The target is the UPF0301 protein KDC79_15950 from Cytophagales, possibly a single domain of it.

Target sequence: MDNLFFNYKNENIPEKGCLLVSEPHLPDYNFERSVILLCEHSDEGSFGFVLNKMAEMSLSGIMSNAKGLDFPVGVGGPVERNTLHFLHRNNKDLEMSTPITDTIFWGGDYEQVTDRLRFGDAAEEDFLFFVGYSGWSSGQLEEEIANNSWIVFPKATEQLVFNTRKNILWKEVLNKMGGRFSVYANYPSDPRLN

Starting nanobody, numbered sequentially along the chain: QVQLVESGGGLVQAGDSLRLSCAASGRTFSNYAMGWFRQALGKEREFVAVISSSGRRTYYTDSVKGRFTISRDNAKNTVYLQMNSLKPEDTAVYYCARVGNMIQRLGELGFFVNYWGQGTQVTVSS

Co-folded model of the target and the binder:
Amino acid sequence: MDNLFFNYKNENIPEKGCLLVSEPHLPDYNFERSVILLCEHSDEGSFGFVLNKMAEMSLSGIMSNAKGLDFPVGVGGPVERNTLHFLHRNNKDLEMSTPITDTIFWGGDYEQVTDRLRFGDAAEEDFLFFVGYSGWSSGQLEEEIANNSWIVFPKATEQLVFNTRKNILWKEVLNKMGGRFSVYANYPSDPRLN
Amino acid sequence: QVQLVESGGGLVQAGDSLRLSCAASGRTFSNYAMGWFRQALGKEREFVAVISSSGRRTYYTDSVKGRFTISRDNAKNTVYLQMNSLKPEDTAVYYCARVGNMIQRLGELGFFVNYWGQGTQVTVSS
């Protein structure tokens, strides 16, 4: 009976454009206190990017054709860390781009992006770059949600994705959900330290 | 609901040309990028050519640049691969694909594929 507080039911279902918020004590190093934008969710599986974990190198340090583009790069997840991805806003006409929400887009023609950034036709703050991604096989994400590994925030906003500091994002999403989730936002990062 | 049907494969000699066609079913062909991929016996399927939904961007694997041309006719829901100066190394099953998104790999280009066709055999004899 004493653990009923931790056995919450996640009423929100995962959909493209939602945020996945790790439970306070998730033991997986790759996802501890993480917020993931879900970019695809289907019967074949799911895919997304961790928004609040950073790589040590900038874009120009990772890509030889990005000289002068010293933009921060996140670690989107453990899968295929030799791949570069990006999210964007205000650039919906990029070729090869996929809408995630009405205003948030995934991917596009990388040469178009670097050209726009170099020539001032696009703003740095309208892009988030990642190496690697987070992936789930068919049914896996549903199982992890059923096991309370992830809390579903039903619709990402531009503010949460682009304008919220990485070090507060996890707490900020939980606080926006309110209720018992605001309590989870104040849990210590190491449960042994209380 | 999307069906992709390739045609135009066959047996040819080195140096010959072939034109592959892919007819797509569905109402929104013009909204999606399309591509050709190939799989030689005992090898993994590889990207050959991709064309954006608008037709304004095309992408080719290095081994076919200058020899192959991808094009599309949105009125006919059809994508084409013109294959010139064929080499024995081009022997493979060629698959039409509806392409979702572009992936920038460190050193190479990749693509997510939403739907595959059944494939058409191209055999280039020396």
């Amino acid at each position: 009976m004493d653990n009923l507080f931790f056995n919450y039911k996640n009423e929100n279902i995962p959909e493209k454009g939602c945020l996945l918020v790790s439970e306070p004590h998730l033991p997986d190093y790759n996802f501890e206190r993480s917020v993931i934008l879900l970019c695809e969710h289907s019967d074949e599986g799911s895919f997304g990017f961790v928004l609040n974990k950073m790589a040590e190198m900038s874009l120009s340090g990772i890509m030889s054709n990005a000289k002068g583009l010293d933009f921060p790069v996140g670690v989107g997840g453990p899968v295929e860390r030799n791949t570069l991805h990006f999210l964007h806003r205000n650039n919906k006409d990029l070729e090869m781009s996929t809408p995630i929400t009405d205003t948030i887009f995934w991917g596009g023609d990388y040469e178009q992006v670097t050209d726009r950034l170099r020539f001032g036709d696009a703003a740095e703050e309208d892009f988030l770059f990642f190496v690697g991604y987070s992936g789930w096989s068919s049914g896996q994400l549903e199982e992890e949600i059923a096991n309370n590994s992830w809390i579903v925030f039903p619709k990402a906003t531009e503010q949460l994705v682009f304008n919220t500091r990485k070090n507060i994002l996890w707490k900020e999403v939980l606080n926006k959900m309110g209720g018992r989730f605001s309590v989870y936002a104040n849990y210590p990062s190491d449960p042994r330290l209380n | 609901q999307v069906q992709l049907v390739e045609s135009g494969g066959g047996l040819v000699q080195a140096g010959d040309s072939l034109r592959l066609s892919c007819a797509a079913s569905g109402r929104t062909f013009s909204n999606y990028a399309m591509g050709w991929f190939r799989q030689a016996l005992g090898k993994e399927r590889e990207f050959v050519a991709v064309i954006s939904s608008s037709g304004r961007r095309t992408y080719y694997t290095d081994s076919v640049k200058g020899r192959f041309t991808i094009s599309r006719d949105n009125a006919k829901n059809t994508v084409y691969l013109q294959m010139n100066s064929l080499k024995p190394e081009d022997t493979a099953v060629y698959y039409c694909a509806r392409v979702g998104n572009m992936i920038q790999r460190l050193g190479e280009l990749g693509f997510f594929v939403n739907y595959w066709g059944q494939g058409t055999q191209v055999t280039v004899s020396s």

The structures here are predictions, and every statement about binding is inferred from them rather than measured.

The first trial changes the binder's Asn101 to Thr. This CDR3 asparagine rests against the target's Trp106 and hydrogen-bonds to its backbone. When the substitution is modeled, the complex is stabilized, and the variant becomes the template. Threonine keeps the packing but loses the hydrogen bond. Nearby, the binder's Gly100 gains a backbone hydrogen bond to the target's Thr98, and its Val50 reaches the target's Met96. A compact, branched side chain may help CDR3 settle against these target loops.

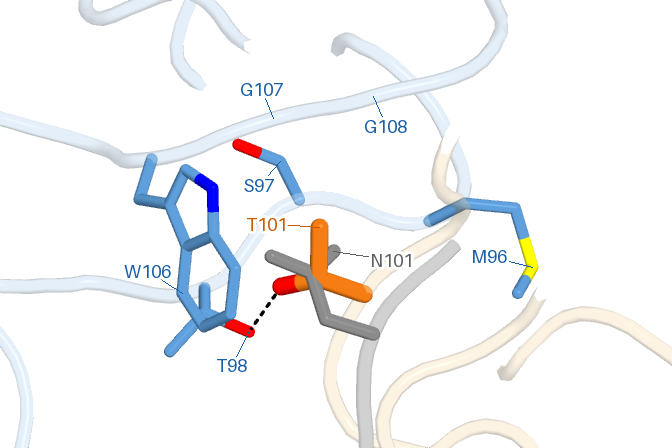
Asn101 to Thr, with the old side chain gray, the new one orange, and target residues including Met96, Thr98 and Trp106 blue. Dashes in these pictures mark polar contacts in a single prediction; only those that persist from model to model count as bonds in the text.

The next trial combines Gly100 to Lys with Phe111 to Tyr, both in CDR3. The glycine makes that backbone bond to the target's Thr98, and the phenylalanine lies against the target's Met96. Predicted engagement of the target wanes sharply, and both substitutions are dropped. No reliable pose emerges. Lysine may not fit where glycine sits so close, but the added hydroxyl at 111 could also contribute.

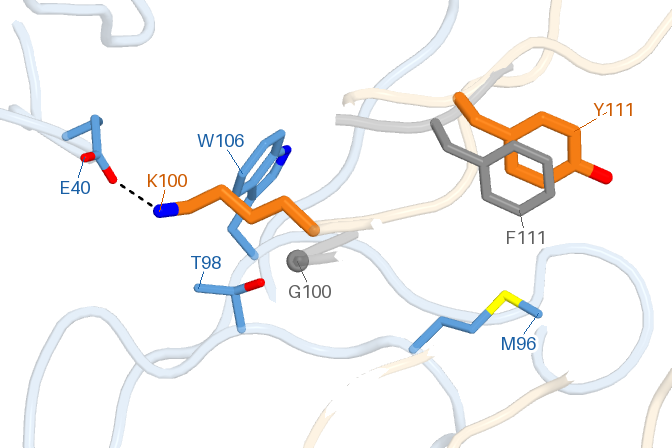
Gly100 to Lys and Phe111 to Tyr, near the target's Met96, Thr98 and Trp106.

Also in CDR3, Met102 to Gln is paired with Phe112 to Gly. The methionine touches the target's Met96, Asp109 and Tyr110, while the phenylalanine covers its Glu40, Phe47 and Trp106. The pair is predicted to make the nanobody bind much worse, so the template stands. Gln102 finds a hydrogen bond to the backbone of the target's Tyr110, but Gly112 makes no lasting contact. Removing an entire side chain from an aromatic patch is a plausible cost, though it is not tested alone.

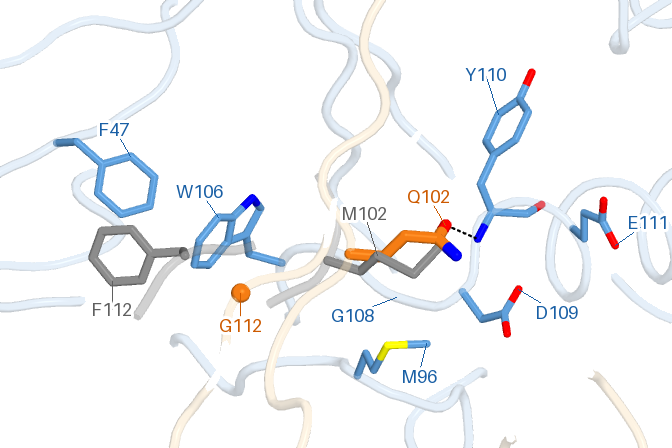
Met102 to Gln and Phe112 to Gly, with the target's Phe47, Met96, Trp106 and Tyr110.

Arg105 to Tyr replaces a CDR3 residue that forms a salt bridge with the target's Glu80 and leans on its Asn82 and Thr83. In the model, the complex is destabilized, and the arginine stays. Tyrosine still touches Thr83 and hydrogen-bonds to Glu80, but a neutral hydroxyl is probably a poorer partner for that carboxylate than a positive charge.

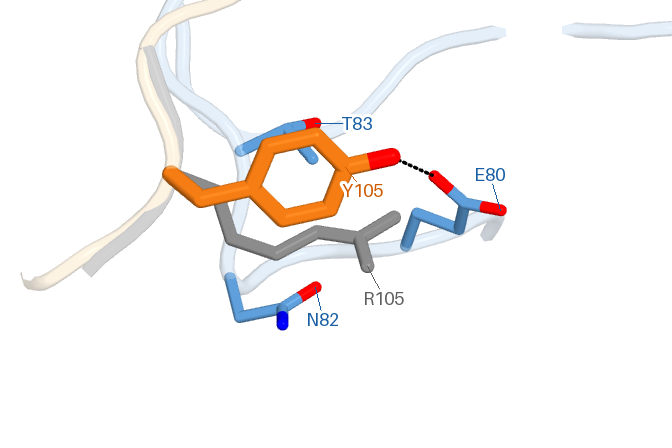
Arg105 to Tyr beside the target's Glu80, Asn82 and Thr83.

Thr101 to Lys revisits the binder position beside the target's Trp106. Computed engagement falls steeply, and threonine is retained. Lysine still touches the tryptophan, but the binder's Gly100 loses its bond to the target's Thr98, and its Val50 and Phe111 leave the target's Met96. A long, charged side chain seems to disturb the close fit around it.

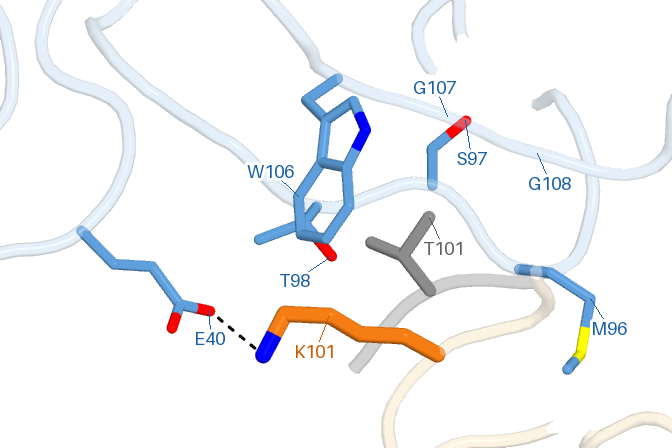
Thr101 to Lys among the target's Met96, Thr98, Trp106 and Gly108.

Phe112 to Val shrinks the binder side chain that spans the target's Glu40, Phe47 and Trp106. The variant is predicted to bind about as well as the template, which is kept. Valine holds only the contact with Trp106. On this template, then, the full ring appears dispensable, perhaps because a smaller hydrophobic group covers the part that matters.

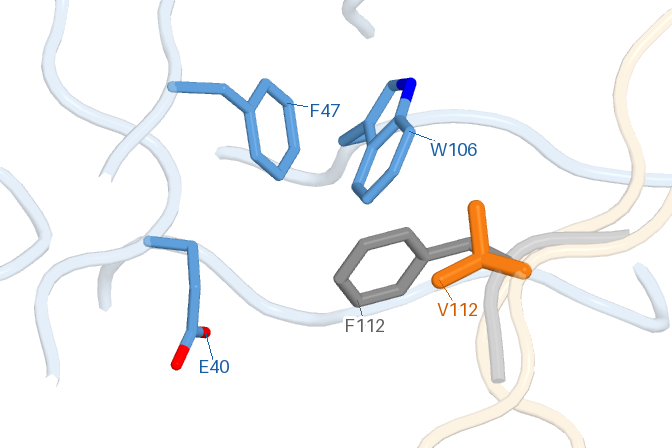
Phe112 to Val facing the target's Glu40, Phe47 and Trp106.

Met102 to Gln is now tried with Gln104 to Leu. The binder's methionine touches the target's Met96, Asp109 and Tyr110. Its Gln104 also touches Tyr110 and pairs backbone to backbone with Leu84, in a target strand. Modeling the two together stabilizes the complex, and both enter the template. Leu104 preserves the backbone pairing and nestles among the target's Met63, Leu84 and Tyr110, a hydrophobic setting that should suit leucine. Gln102 hydrogen-bonds to the backbone of Tyr110, in a target helix. Farther off, the binder's Tyr32 gains a hydrogen bond to the target's Lys16, and its Arg98 a salt bridge to the target's Glu40. The credit cannot be divided between the two substitutions.

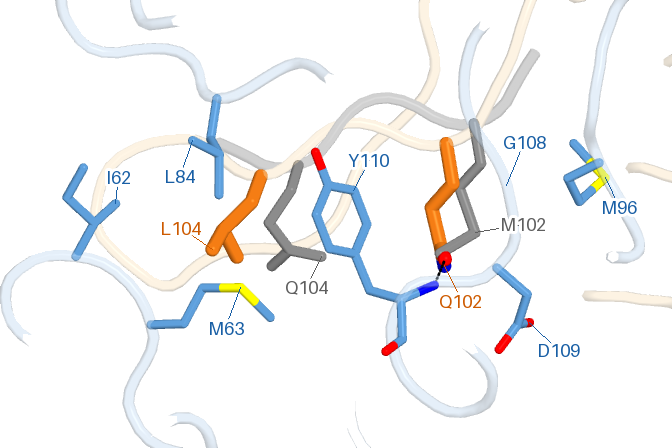
Gln104 to Leu and Met102 to Gln, with the target's Met63, Leu84, Met96 and Tyr110.

Thr101 to Pro comes with Phe111 to Tyr. In the current template, the threonine hydrogen-bonds to the backbone of the target's Met96 and Gly108 and lies against its Trp106 and Gly107. The phenylalanine touches Met96. Predicted engagement weakens, and neither change is kept. Both new residues retain the packing, but proline cannot donate hydrogen bonds, and the binder's neighboring Gly100 also loses its bond to the target's Thr98. These losses could explain the result, although the tyrosine may share responsibility.

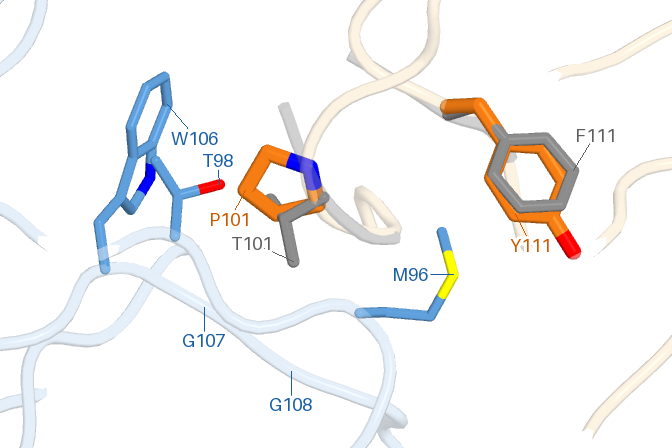
Thr101 to Pro and Phe111 to Tyr, near the target's Met96, Trp106, Gly107 and Gly108.

Tyr59 to Phe, in CDR2, is combined with Phe111 to Leu. Both original residues rest on the target's Met96, and the tyrosine also hydrogen-bonds to its Asp109. The prediction is much poorer binding, so both are restored. Phe59 only grazes Asp109, having no hydroxyl to offer, and Leu111 hardly reaches Met96. Either the lost hydrogen bond or the thinner cover over the methionine could be responsible.

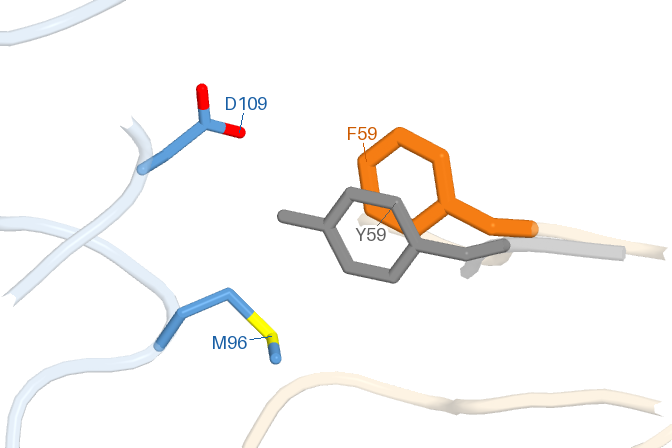
Tyr59 to Phe beside the target's Met96 and Asp109.

Ser52 to Thr is made alongside Phe112 to Leu. The CDR2 serine hydrogen-bonds to the target's Glu95 and touches its Met96. The phenylalanine now contacts the target's Phe47, His85, Trp106 and Tyr133. The modeled complex is greatly destabilized, and the pair is discarded. The pose shifts, Thr52 loses the hydrogen bond, and Leu112 reaches only Trp106. Since valine was tolerated at 112, crowding by threonine's extra methyl is a reasonable suspect, but that comparison comes from an earlier template.

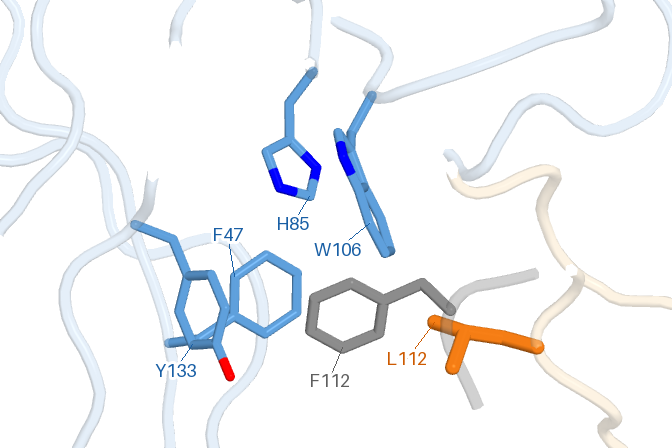
Phe112 to Leu with the target's Phe47, His85, Trp106 and Tyr133.

Ile103 to Leu alters a CDR3 residue that only brushes the target's Thr83, Leu84, His85 and Tyr110. Computed engagement drops sharply, and isoleucine remains. Leucine makes no stable contact, while the binder's Leu109 leaves the target's Tyr110 and its Tyr115 loses hold of the target's Glu40. The slight direct contacts do not explain so large an effect. Isoleucine's branching close to the backbone may help shape the loop.

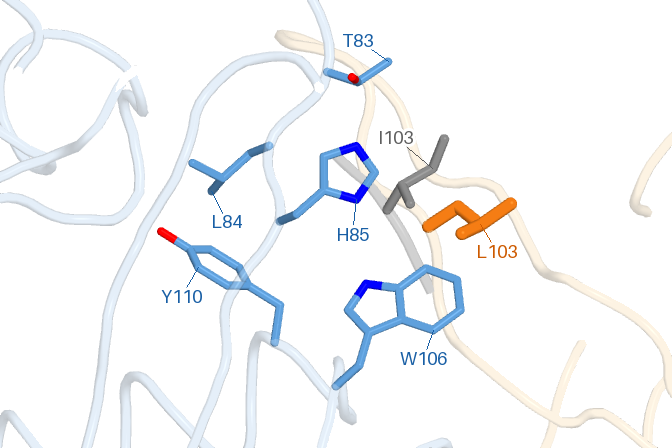
Ile103 to Leu near the target's Thr83, Leu84, His85 and Tyr110.

Leu106 to Gly removes the CDR3 side chain that lies against the target's Asn82. The nanobody is predicted to bind worse, and the leucine is kept. Glycine has no persistent contact, and hydrogen bonds from the binder's Tyr59, Gly100 and Thr101 are lost as well. Added flexibility may loosen the interface well beyond the changed position.

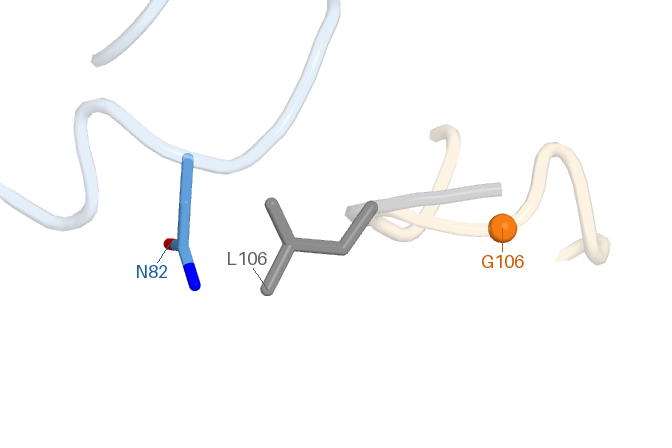
Leu106 to Gly beside the target's Asn82.

Arg57 to Ile and Arg98 to Val are tested together. In CDR2, Arg57 lies along the target's Glu95 and forms salt bridges with its Asp109 and Glu111. In CDR3, Arg98 pairs with the target's Glu40. When both changes are modeled, the complex is strongly destabilized, so the template is unchanged. Ile57 touches Glu95 and Asp109 without balancing their charge, and Val98 makes no steady contact. This acidic surface probably favors positive partners, though the share of each arginine is unresolved.

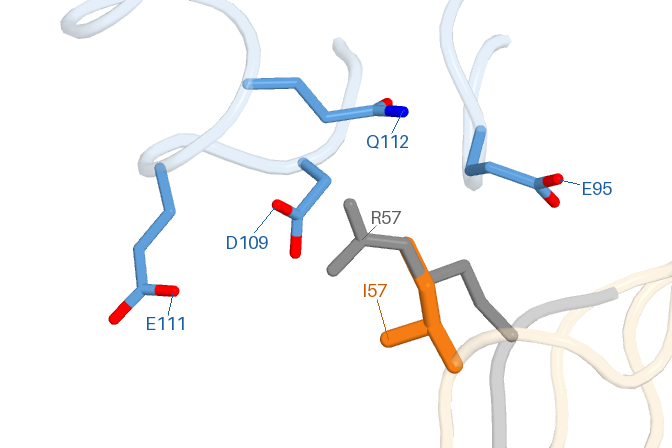
Arg57 to Ile with the target's Glu95, Asp109, Glu111 and Gln112.

Tyr115 to Trp enlarges a residue at the end of CDR3 that hydrogen-bonds to the target's Glu40 and Ser42 and packs against both, as well as Glu44. Predicted engagement persists essentially unchanged, and the template keeps its tyrosine. Tryptophan touches only Glu44. The lost hydrogen bonds apparently contribute little, perhaps because water can satisfy the same groups.

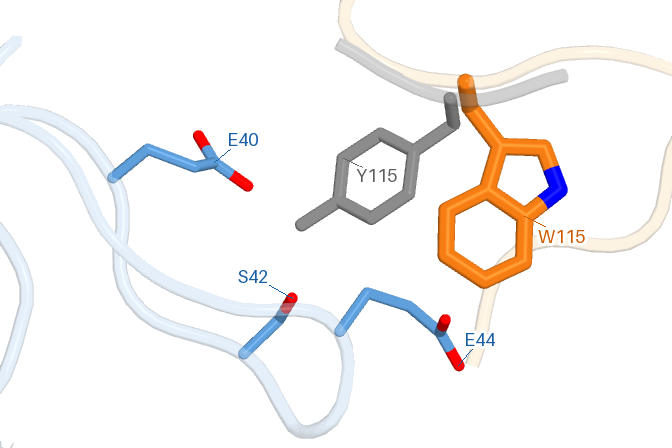
Tyr115 to Trp near the target's Glu40, Ser42 and Glu44.

Asn31 to Ile accompanies Tyr59 to Arg. The CDR1 asparagine lightly touches the target's Ser97 and Pro99, while the tyrosine links its Met96 and Asp109. Binding is expected to be much worse, and neither substitution is carried forward. Ile31 packs against Pro99, but Arg59 finds no lasting partner despite the nearby aspartate. The vacated tyrosine site is the likelier cause.

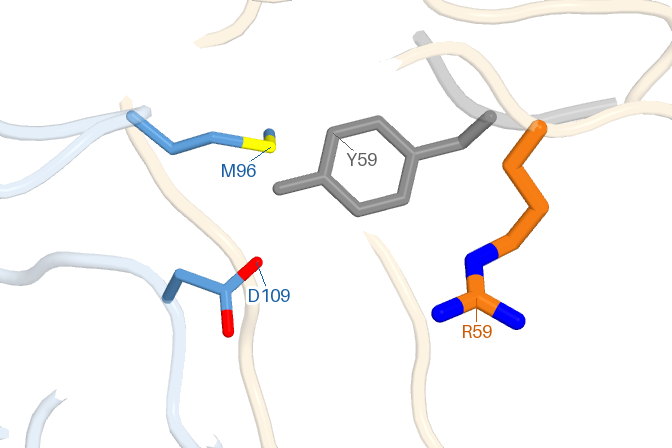
Tyr59 to Arg with the target's Met96 and Asp109.

Tyr59 to Arg is then made alone, again replacing the ring on the target's Met96 and the hydroxyl bonded to its Asp109. The modeled complex is severely destabilized, and tyrosine stays. Arginine again fails to settle on the target, so this change suffices for a large loss without the substitution at 31. Opposite charge evidently cannot replace a ring that both packs and positions a hydrogen bond.

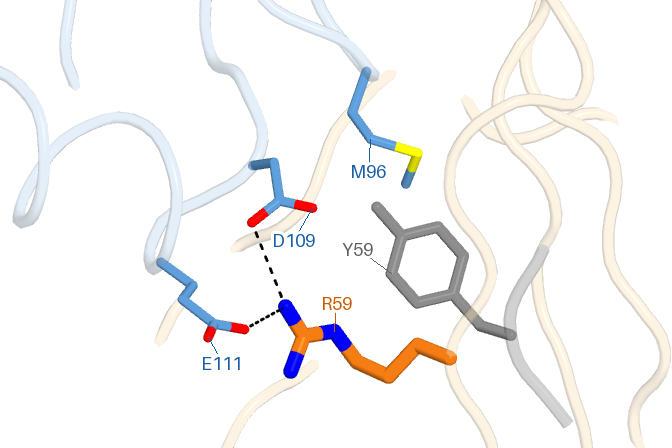
Tyr59 to Arg near the target's Met96, Asp109 and Glu111.

Arg56 to Lys is paired with Arg98 to Gly. These binder arginines form salt bridges with the target's Glu95 and Glu40, respectively. Computed engagement wanes, and both arginines are retained. Lys56 keeps its charge but scarcely reaches Glu95, and Gly98 offers no contact. As in the trial with Val98, the binder's Tyr32 separates from the target's Lys16 and Thr98, hinting that Arg98 also supports CDR1. Neither substitution is isolated.

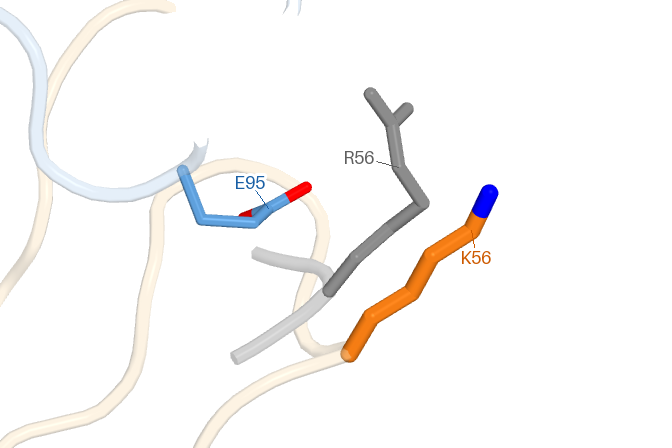
Arg56 to Lys beside the target's Glu95.

Tyr59 to Asn is combined with Gln102 to Asn. The tyrosine contacts the target's Met96 and Asp109, and the glutamine packs on its Tyr110 and bonds to that residue's backbone. The nanobody is predicted to bind far worse, and the template stands. No dependable pose is found, so contacts offer no explanation. Both replacements are shorter and may fall short of their partners.

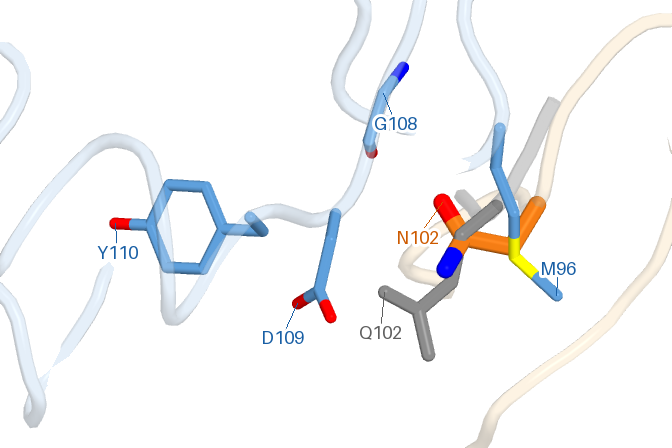
Gln102 to Asn with the target's Met96, Gly108, Asp109 and Tyr110.

The best design carries Asn101 to Thr, Met102 to Gln and Gln104 to Leu. It is predicted to bind far better than the starting nanobody, with moderate confidence in the modeled interface.

Final sequence: QVQLVESGGGLVQAGDSLRLSCAASGRTFSNYAMGWFRQALGKEREFVAVISSSGRRTYYTDSVKGRFTISRDNAKNTVYLQMNSLKPEDTAVYYCARVGTQILRLGELGFFVNYWGQGTQVTVSS

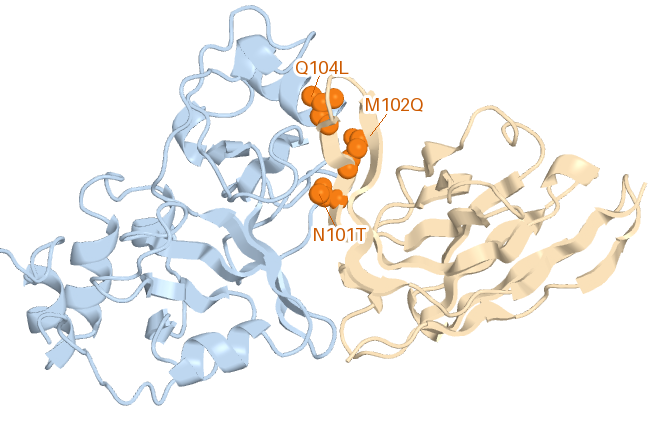
The final complex, with the target pale blue, the binder pale orange, and side chains that differ from the start as orange spheres.

For this target, the predictions favor a close CDR3 fit against the loops around its Met96 and Trp106. On the binder, that means a compact threonine at 101, isoleucine at 103 and a side chain such as leucine at 106. Leucine at 104, facing the target's Met63, Leu84 and Tyr110, is favored together with glutamine at 102. Binder position 59 calls for tyrosine, which serves both the target's Met96 and its Asp109.

The target's acidic residues appear to want arginine, most clearly at binder position 105 opposite Glu80, and probably at 56, 57 and 98. The binder's Ser52, Gly100 and Phe111 are best retained, although they were changed only in pairs. There is some latitude at 115, which accepts tryptophan, and at 112, which accepted valine on an earlier template. The predictions argue against lysine at 101, arginine at 59, glycine at 106 and lost salt bridges, and they warn that even exchanging isoleucine for leucine at 103 can be costly.